# Side-chain substitutions in a minibinder against a NadR/Ttd14 AAA domain protein

Target, from a bacterial NadR/Ttd14 AAA domain-containing protein: MIIVNLFGAPGSGKSTGAAYIFSQLKMLGVDAELVTEFAKDKVWENNTEVLNNQTYVFGKQHFRISRCADKVDVIVTDSPLLLSAIYNHSELLGEEFNDLVAKIFKSYNSVNYFISRSKPYNPNGRLQTENESDGIADEIKTLLGRYDVKYTEVSGNTVGYDKIVEDVYRICR

Starting design, an 81-residue minibinder: GLDELVEELKNAAGDDKAISRAVERMFLYLIRLAREDDPDSEREFKRAWRVLEKFFGVLEAREETGMSPEEFAERVDEALS

Backbone model:
């Protein structure tokens, strides 16, 4: 089993890309599953206490992966487990939580992609501005470097997504 | 120890704030065990991790089925016993 992790800032196209890649892999006969972001719905519900508790968010996100890890050949996700380390601002948990997140993330066999924004940023329905989104992209790349996570950068469009489909299908063959 | 944390998870049923606090305390326990780097701590880490996985399994079932607070509490008690 392999996890296809799509990293990228809000507005990069990672959610659309995850759905596209999942659908294309299923049509190629790959036994694939799609795991989407848990915390997105909580932003719309204005439940900030749950979103500030990264242990709860991480636990939920991890269970969504672990419950199907032994049942499919590929998991495609727009919410890599490592991202919990970006959103952890707790002095109580500290960097030791981020190290635990990284350890669990690395326990899975994964291929990692960074989705680059290929269109002008559209903030509709989002909490971040374009400058905040670009800042988050830089933080994600710093985090990937900190934990020595290799990744391939692709465009957030069908050209980039088709490359991922081709790469993953070649691994599964 | 883990027995007190398990009771905290069981008692948190029906209150998302209590659930969030109980989960946080479990992760603080896991972080401490990971730091200690000895066979007893490693065994305890695996026990605690299984408790969390069982709890999140019941939590997902609650969200998928809309089970009552009473049914959730019973399922948590059963899973963590």
């Amino acid at each position: 089993m392999i996890i296809v992790n799509l990293f990228g800032a809000p507005g990069s196209g990672k959610s659309t890309g995850a759905a596209y890649i999942f659908s294309q892999l299923k049509m190629l006969g790959v036994d694939a599953e799609l795991v989407t972001e848990f915390a997105k719905d909580k932003v719309w519900e204005n439940n900030t206490e749950v979103l500030n508790n990264q242990t709860y968010v991480f636990g939920k996100q991890h269970f969504r992966i672990s419950r199907c890890a032994d049942k499919v050949d590929v998991i495609v996700t727009d919410s890599p487990l490592l991202l919990s380390a970006i959103y952890n601002h707790s002095e109580l948990l500290g960097e030791e939580f981020n190290d635990l997140v990284a350890k669990i993330f690395k326990s899975y066999n994964s291929v990692n992609y960074f989705i680059s924004r290929s269109k002008p940023y559209n903030p509709n329905g989002r909490l971040q501005t374009e400058n905040e989104s670009d800042g988050i992209a830089d933080e994600i790349k710093t985090l990937l470097g900190r934990y020595d996570v290799k990744y391939t950068e692709v465009s957030g469009n069908t050209v980039g997504y088709d490359k991922i489909v081709e790469d993953v299908y070649r691994i599964c063959r | 120890g883990l027995d007190e944390l398990v009771e905290e998870l069981k008692n948190a049923a029906g209150d998302d704030k209590a659930i969030s606090r109980a989960v946080e305390r479990m992760f603080l326990y896991l972080i401490r065990l990971a730091r200690e780097d000895d066979p007893d701590s490693e065994r305890e880490f695996k026990r605690a991790w299984r408790v969390l996985e069982k709890f999140f399994g019941v939590l997902e079932a609650r969200e998928e089925t809309g089970m009552s607070p009473e049914e959730f509490a019973e399922r948590v008690d059963e899973a963590l016993s």

The binder lays its second and third helices across a mostly helical site. One stretch of the target offers the aromatic Tyr56, Phe58 and Phe63 and the basic Lys60 and Arg67. Another offers the nonpolar Leu92, Leu93, Phe97, Leu100 and Ile104 among the charged Glu96, Asp99 and Lys103.

All structures and binding effects here come from a computer model, not from measurement. Each step makes its substitutions in the binder, starting from the best design so far.

## Step 1: R35K and F56A

Q: Binder Arg35 forms a salt bridge with target Glu96, and binder Phe56 rests against target Tyr56, Gly59, Lys60 and Phe63. After R35K and F56A, is the binder predicted to bind more or less avidly?

A: Far less avidly, it seems, and the starting design stays. The model cannot place this variant reliably, so its contacts are unknown. Losing an aromatic ring probably costs more than exchanging two positive side chains, but the effects are not separated.

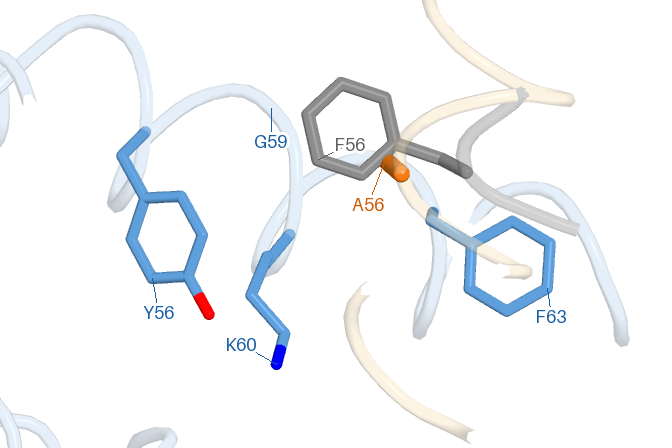
F56A, with the old side chain in gray, the new one in orange, and target Tyr56, Gly59, Lys60 and Phe63 in blue. Dashes in these pictures mark polar contacts in a single prediction; the text counts only contacts that most of the models share.

## Step 2: F27I

Q: Binder Phe27 sits among target Thr55, Phe58, Phe97 and Leu100. Does F27I disrupt the modelled association?

A: Yes, severely, and it is discarded. No dependable bound structure emerges. Isoleucine is also hydrophobic, but its shorter, branched side chain probably cannot fill the space that a flat ring occupies.

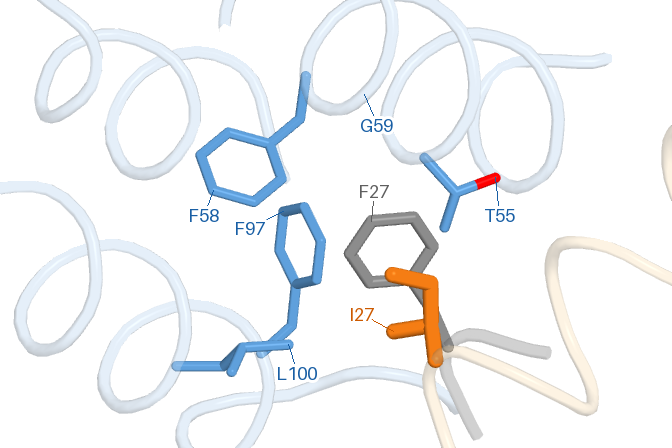
F27I among target Thr55, Phe58, Phe97 and Leu100.

## Step 3: I31T and E63N

Q: Binder Ile31 touches target Glu96 and Phe97, while binder Glu63 pairs with target Lys60. Can the variant with I31T and E63N out-bind the best design so far in the model?

A: No, it is predicted to fall far short and is dropped. Its position on the target is too uncertain to reveal contacts. A hydroxyl in nonpolar surroundings, a lost charge pair, or both could be responsible.

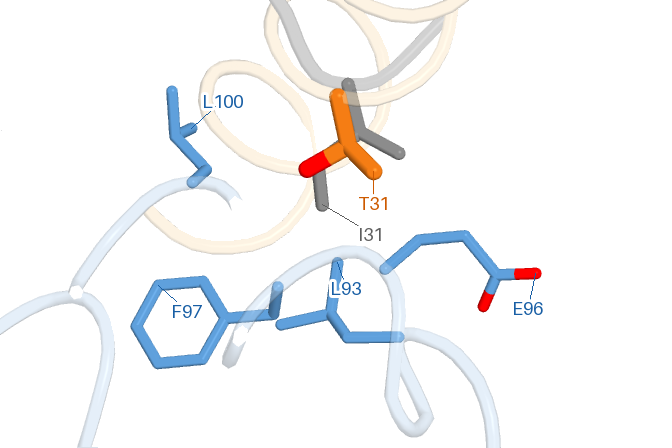
I31T beside target Leu93, Glu96, Phe97 and Leu100.

## Step 4: E53N

Q: Binder Glu53, on the third helix, only grazes target His62, Phe63 and Ser66. Which better describes the predicted binding of the E53N variant: stronger than the best design so far, or weaker?

A: Stronger, and E53N is carried forward. Asn53 forms a hydrogen bond with target His62. The shorter, neutral amide can both donate and accept hydrogen bonds, which may suit this polar spot better than a carboxylate.

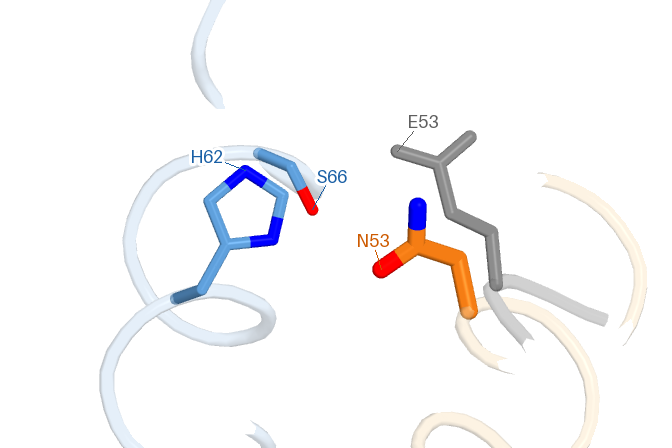
E53N near target His62 and Ser66.

## Step 5: E63Q

Q: Binder Glu63 makes a salt bridge with target Lys60. In your opinion, does E63Q push the predicted affinity up or down?

A: Neither direction, it seems, so Glu63 stays. Gln63 hydrogen-bonds to target Lys60 and the Ala39 backbone and touches Asp41, while binder Asp16 gains contact with target Val43. These interactions may offset the lost charge pair.

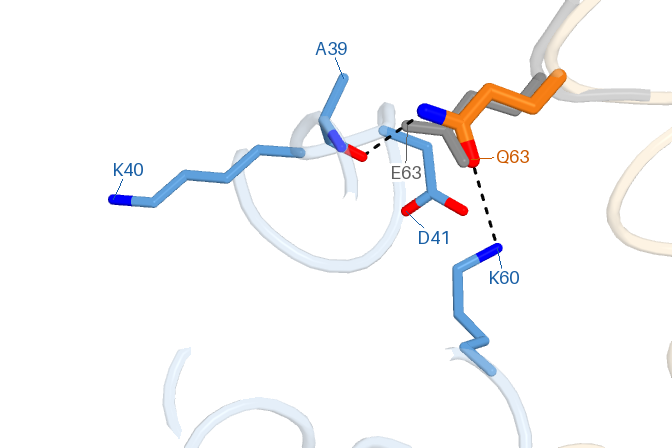
E63Q with target Ala39, Lys40, Asp41 and Lys60.

## Step 6: A34M

Q: Binder Ala34, on the second helix, scarcely reaches target Lys103. After A34M, is the binder expected to bind more or less avidly?

A: More avidly, it seems, and A34M is kept. Met34 lies against target Asp99, Leu100 and Lys103, so its long, flexible side chain probably fills space that alanine leaves empty. Binder Phe45 also meets target Ile104, and binder Asn53 adds a hydrogen bond to target Ser66.

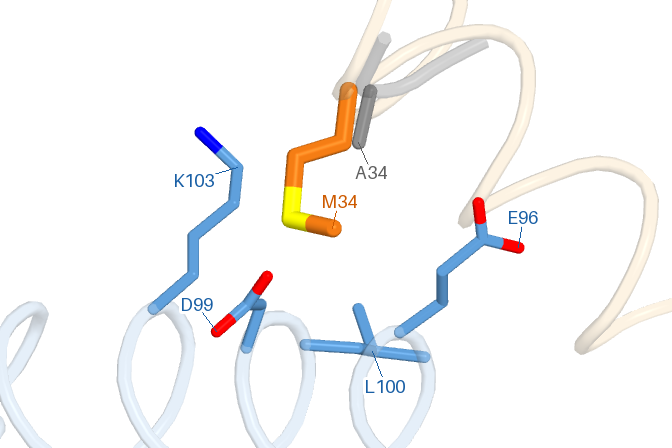
A34M beside target Glu96, Asp99, Leu100 and Lys103.

## Step 7: F27V and E60D

Q: Binder Phe27 contacts target Thr55, Phe58, Phe97 and Leu100. Binder Glu60 forms salt bridges with target Lys60 and Arg67 and leans on Phe63. Do F27V and E60D disrupt the computed association?

A: Yes, and neither is kept. Val27 no longer reaches target Phe58 or Leu100, and Asp60 loses target Lys60. The bridge from binder Glu64 to target Arg67 also goes. Both new side chains may be too short, though their shares of the loss are unknown.

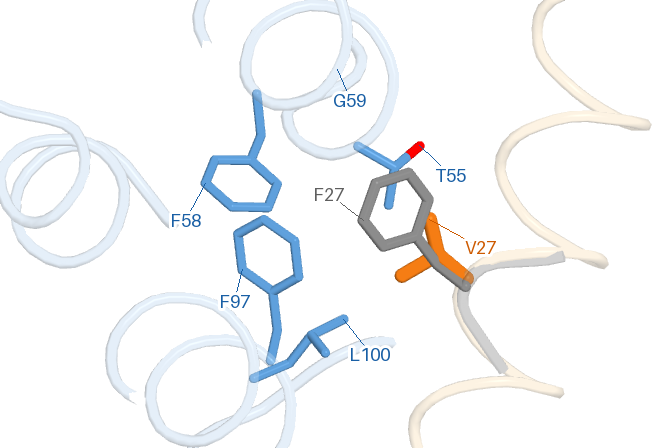
F27V among target Thr55, Phe58, Phe97 and Leu100.

## Step 8: N53L and E60Y

Q: Binder Asn53 hydrogen-bonds to target His62 and Ser66, and binder Glu60 engages target Lys60, Phe63 and Arg67. Can the variant with N53L and E60Y be expected to out-bind the best design so far?

A: No, it falls short in the model and is set aside. Leu53 touches target His62 without hydrogen bonding. Tyr60 lies against target Phe63 and Arg67, hydrogen-bonding to the latter. Salt bridges disappear at binder position 60, between binder Arg35 and target Glu96, and between binder Glu64 and target Arg67. The new contacts apparently do not repay these combined polar losses.

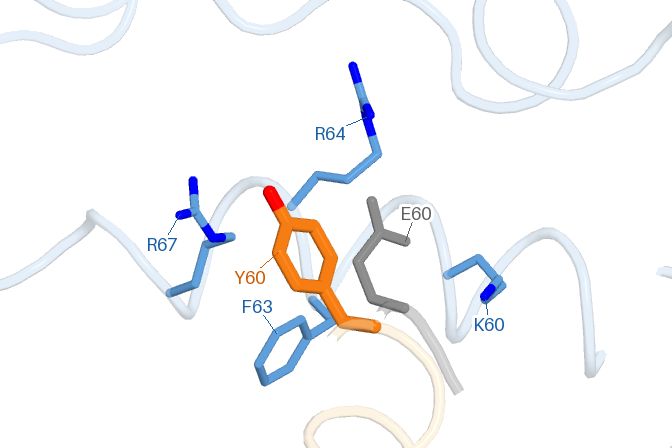
E60Y with target Lys60, Phe63, Arg64 and Arg67.

## Step 9: F56H

Q: Binder Phe56 covers target Tyr56, Gly59, Lys60 and Phe63. Is the F56H variant predicted to be a stronger binder than the best design so far, or a weaker one?

A: A weaker one, so phenylalanine stays. His56 keeps target Gly59 and Lys60 but loses both aromatic partners, although binder Trp49 gains target Phe58. A smaller, more polar ring probably spans this surface less well.

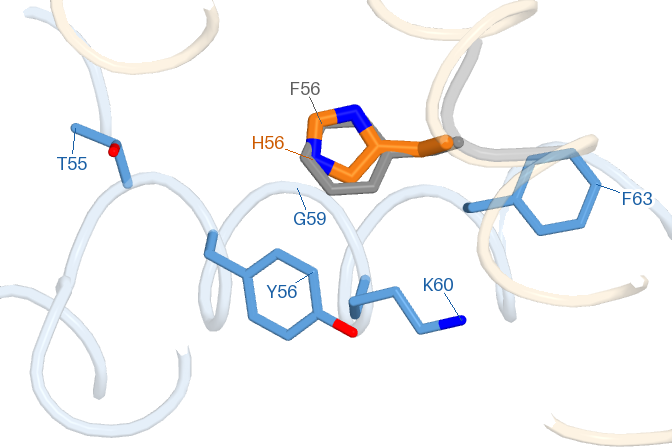
F56H against target Tyr56, Gly59, Lys60 and Phe63.

## Step 10: D16R

Q: Binder Asp16 makes only glancing contact with target Asn46 and Val50. Would you say D16R pushes the computed affinity up or down?

A: Neither direction, it seems, and Asp16 remains. Arg16 reaches target Trp44, but this position is probably too peripheral for the contact or the reversed charge to matter much.

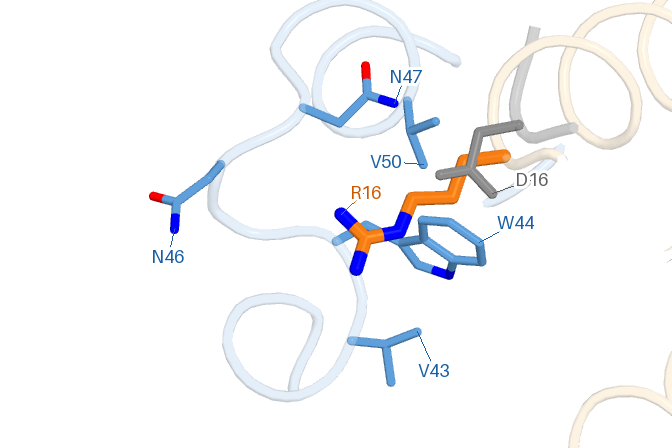
D16R near target Trp44, Asn46 and Val50.

## Step 11: S20F and L52N

Q: Binder Ser20 hydrogen-bonds to target Asn53, while binder Leu52 has no consistent target partner. After S20F and L52N, does the modelled binder bind more or less avidly?

A: More avidly, it seems, and both are carried forward. Phe20 trades hydrogen bonding for packing against target Val50, Asn53 and Tyr56. Binder Trp49 gains target Phe58, while binder Glu64 loses its bridge to target Arg67. Since Asn52 also lacks a lasting target contact, the new ring is the likelier contributor, but neither substitution is tested alone.

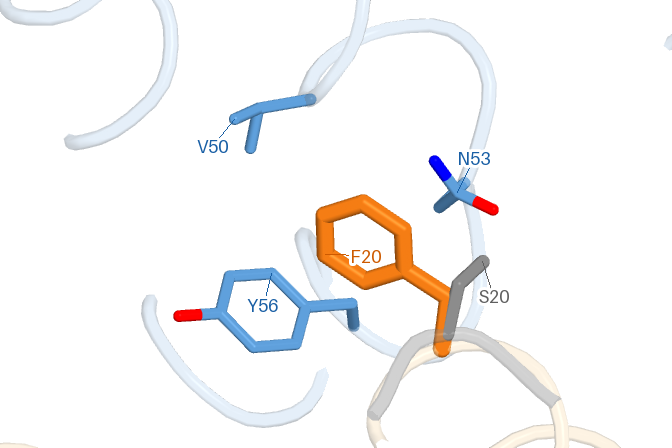
S20F beside target Val50, Asn53 and Tyr56.

## Step 12: F56L

Q: Binder Phe56 still spans target Tyr56, Gly59, Lys60 and Phe63. Does F56L disrupt the predicted association?

A: Yes, and it is discarded. Leu56 retains only target Gly59 and Lys60, and binder Leu28 loses target Leu92 and Leu93. Like histidine, leucine misses both aromatic neighbors, suggesting that this position depends on size and shape as well as hydrophobicity.

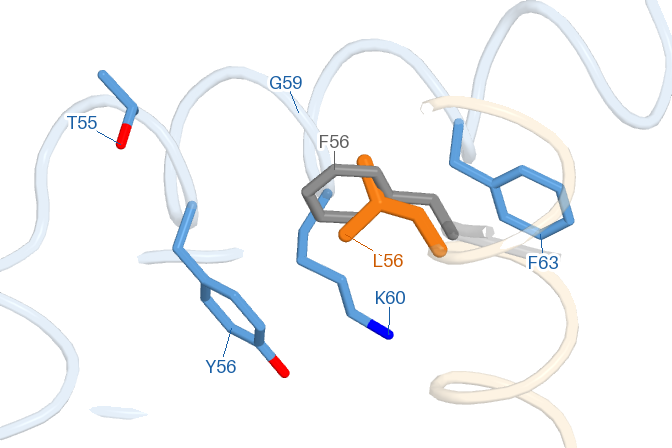
F56L against target Tyr56, Gly59, Lys60 and Phe63.

## Step 13: I31V

Q: Binder Ile31 now touches target Glu96, Phe97 and Leu100. Can the I31V variant out-bind the best design so far in the model?

A: No, the prediction is a tie, and Ile31 stays. Val31 loses target Phe97 but keeps Glu96 and Leu100. A slightly smaller aliphatic side chain apparently covers enough of this patch.

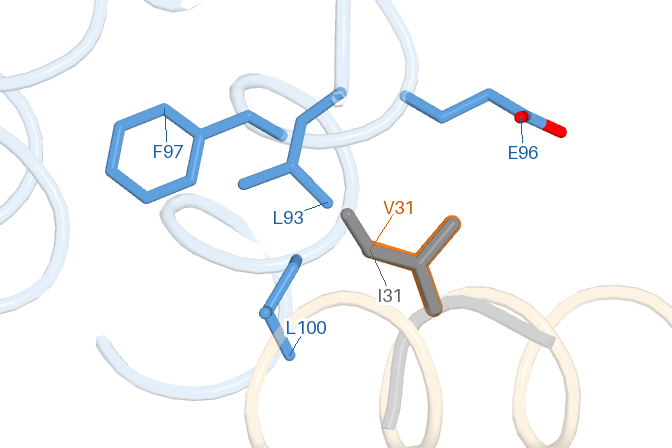
I31V beside target Leu93, Glu96, Phe97 and Leu100.

## Step 14: E24M and I31Y

Q: Binder Glu24 rests on target Leu92, and binder Ile31 on target Glu96, Phe97 and Leu100. With E24M and I31Y, is the expected binding stronger or weaker than that of the best design so far?

A: Weaker, and both are dropped. Met24 adds target Leu93, but Tyr31 keeps only target Glu96. Binder Leu28 loses target Leu92, and binder Arg35 loses its bridge to target Glu96. Tyrosine may be too bulky here, though methionine could also contribute.

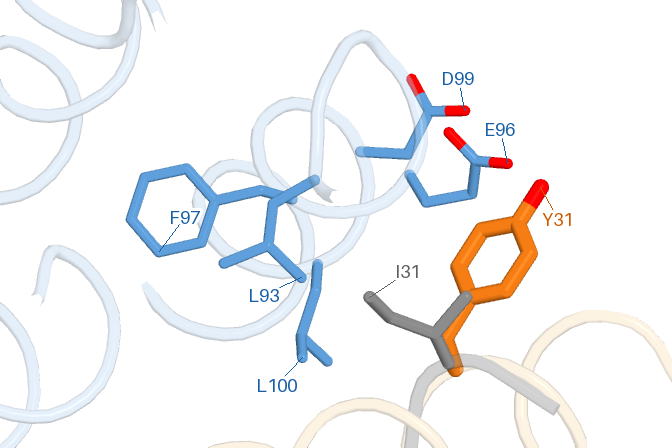
I31Y with target Leu93, Glu96, Phe97, Asp99 and Leu100.

## Step 15: E42Q

Q: Binder Glu42 forms a salt bridge with target Lys103. Do you think E42Q pushes the predicted affinity up or down?

A: Neither direction, it seems, so Glu42 is retained. Gln42 has no persistent target partner, and binder Trp49 loses target Phe58. The salt bridge may be worth little, as is common where water competes for the charges.

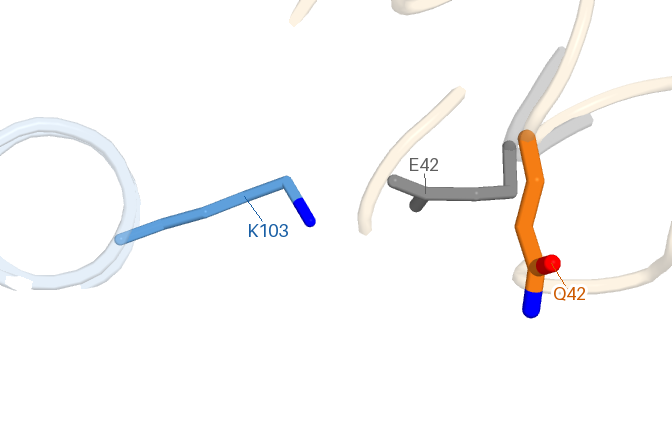
E42Q near target Lys103.

## Step 16: I31L and E63D

Q: Binder Ile31 meets target Glu96, Phe97 and Leu100, and binder Glu63 pairs with target Lys60. After I31L and E63D, is the binder predicted to bind more or less avidly?

A: Apparently neither; computed binding looks unchanged, and the pair is not adopted. Leu31 keeps the same neighbors and Asp63 keeps the salt bridge, probably because each preserves the chemistry of the residue it replaces.

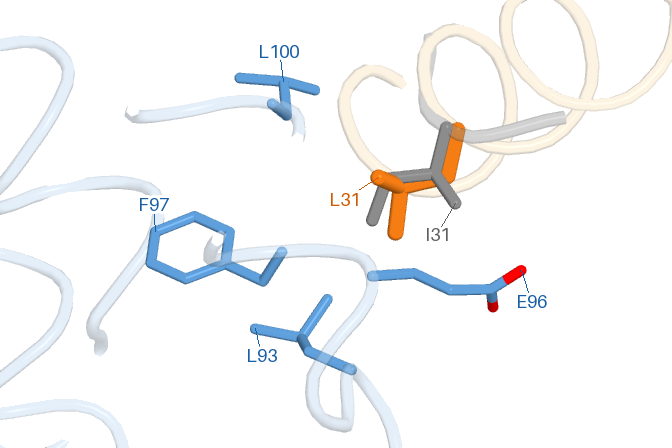
I31L beside target Leu93, Glu96, Phe97 and Leu100.

## Step 17: M34L

Q: Binder Met34 lies along target Asp99, Leu100 and Lys103. Does M34L disrupt the modelled association?

A: No, it is essentially unaffected, and Met34 stays. Leu34 gives up target Asp99 but holds Leu100 and Lys103, suggesting that covering these residues is what distinguishes the larger side chains from alanine.

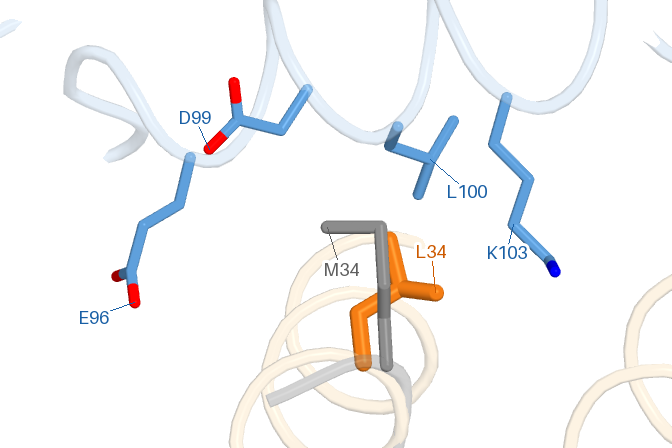
M34L with target Glu96, Asp99, Leu100 and Lys103.

## The final design

The best design overall comes from step 11 and carries S20F, A34M, L52N and E53N. It is predicted to bind far better than the starting design, with a confidently modelled interface.

Final sequence: GLDELVEELKNAAGDDKAIFRAVERMFLYLIRLMREDDPDSEREFKRAWRVNNKFFGVLEAREETGMSPEEFAERVDEALS

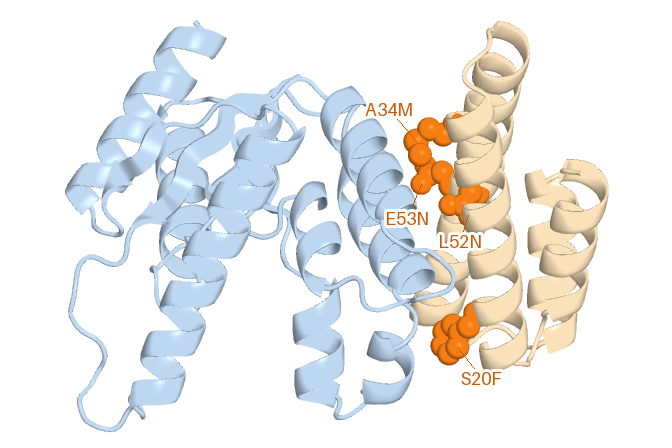
The final complex, with the target in pale blue, the binder in pale orange, and side chains that differ from the start as orange spheres.

## What this target wants from a binder

The predictions favor an aromatic core, with binder Phe27 against target Phe58, Phe97 and Leu100, and binder Phe56 reaching target Tyr56 and Phe63. Every variant that replaces either ring fares worse. Binder Phe45 and Trp49 also line the interface but are untested.

Around that core, the model prefers a medium aliphatic side chain at binder position 31, methionine or leucine at 34, and asparagine at 53 for hydrogen bonds to target His62 and Ser66. It also favors phenylalanine at binder position 20, at least alongside L52N. Binder Glu60 looks worth keeping opposite target Lys60 and Arg67, although it is never changed alone, whereas the charges at binder positions 16, 42 and 63 appear individually dispensable.

The predictions argue most clearly against smaller side chains at binder positions 27 and 56. More tentatively, because the evidence comes from paired substitutions, they discourage threonine or tyrosine at 31, leucine at 53, and aspartate or tyrosine at 60.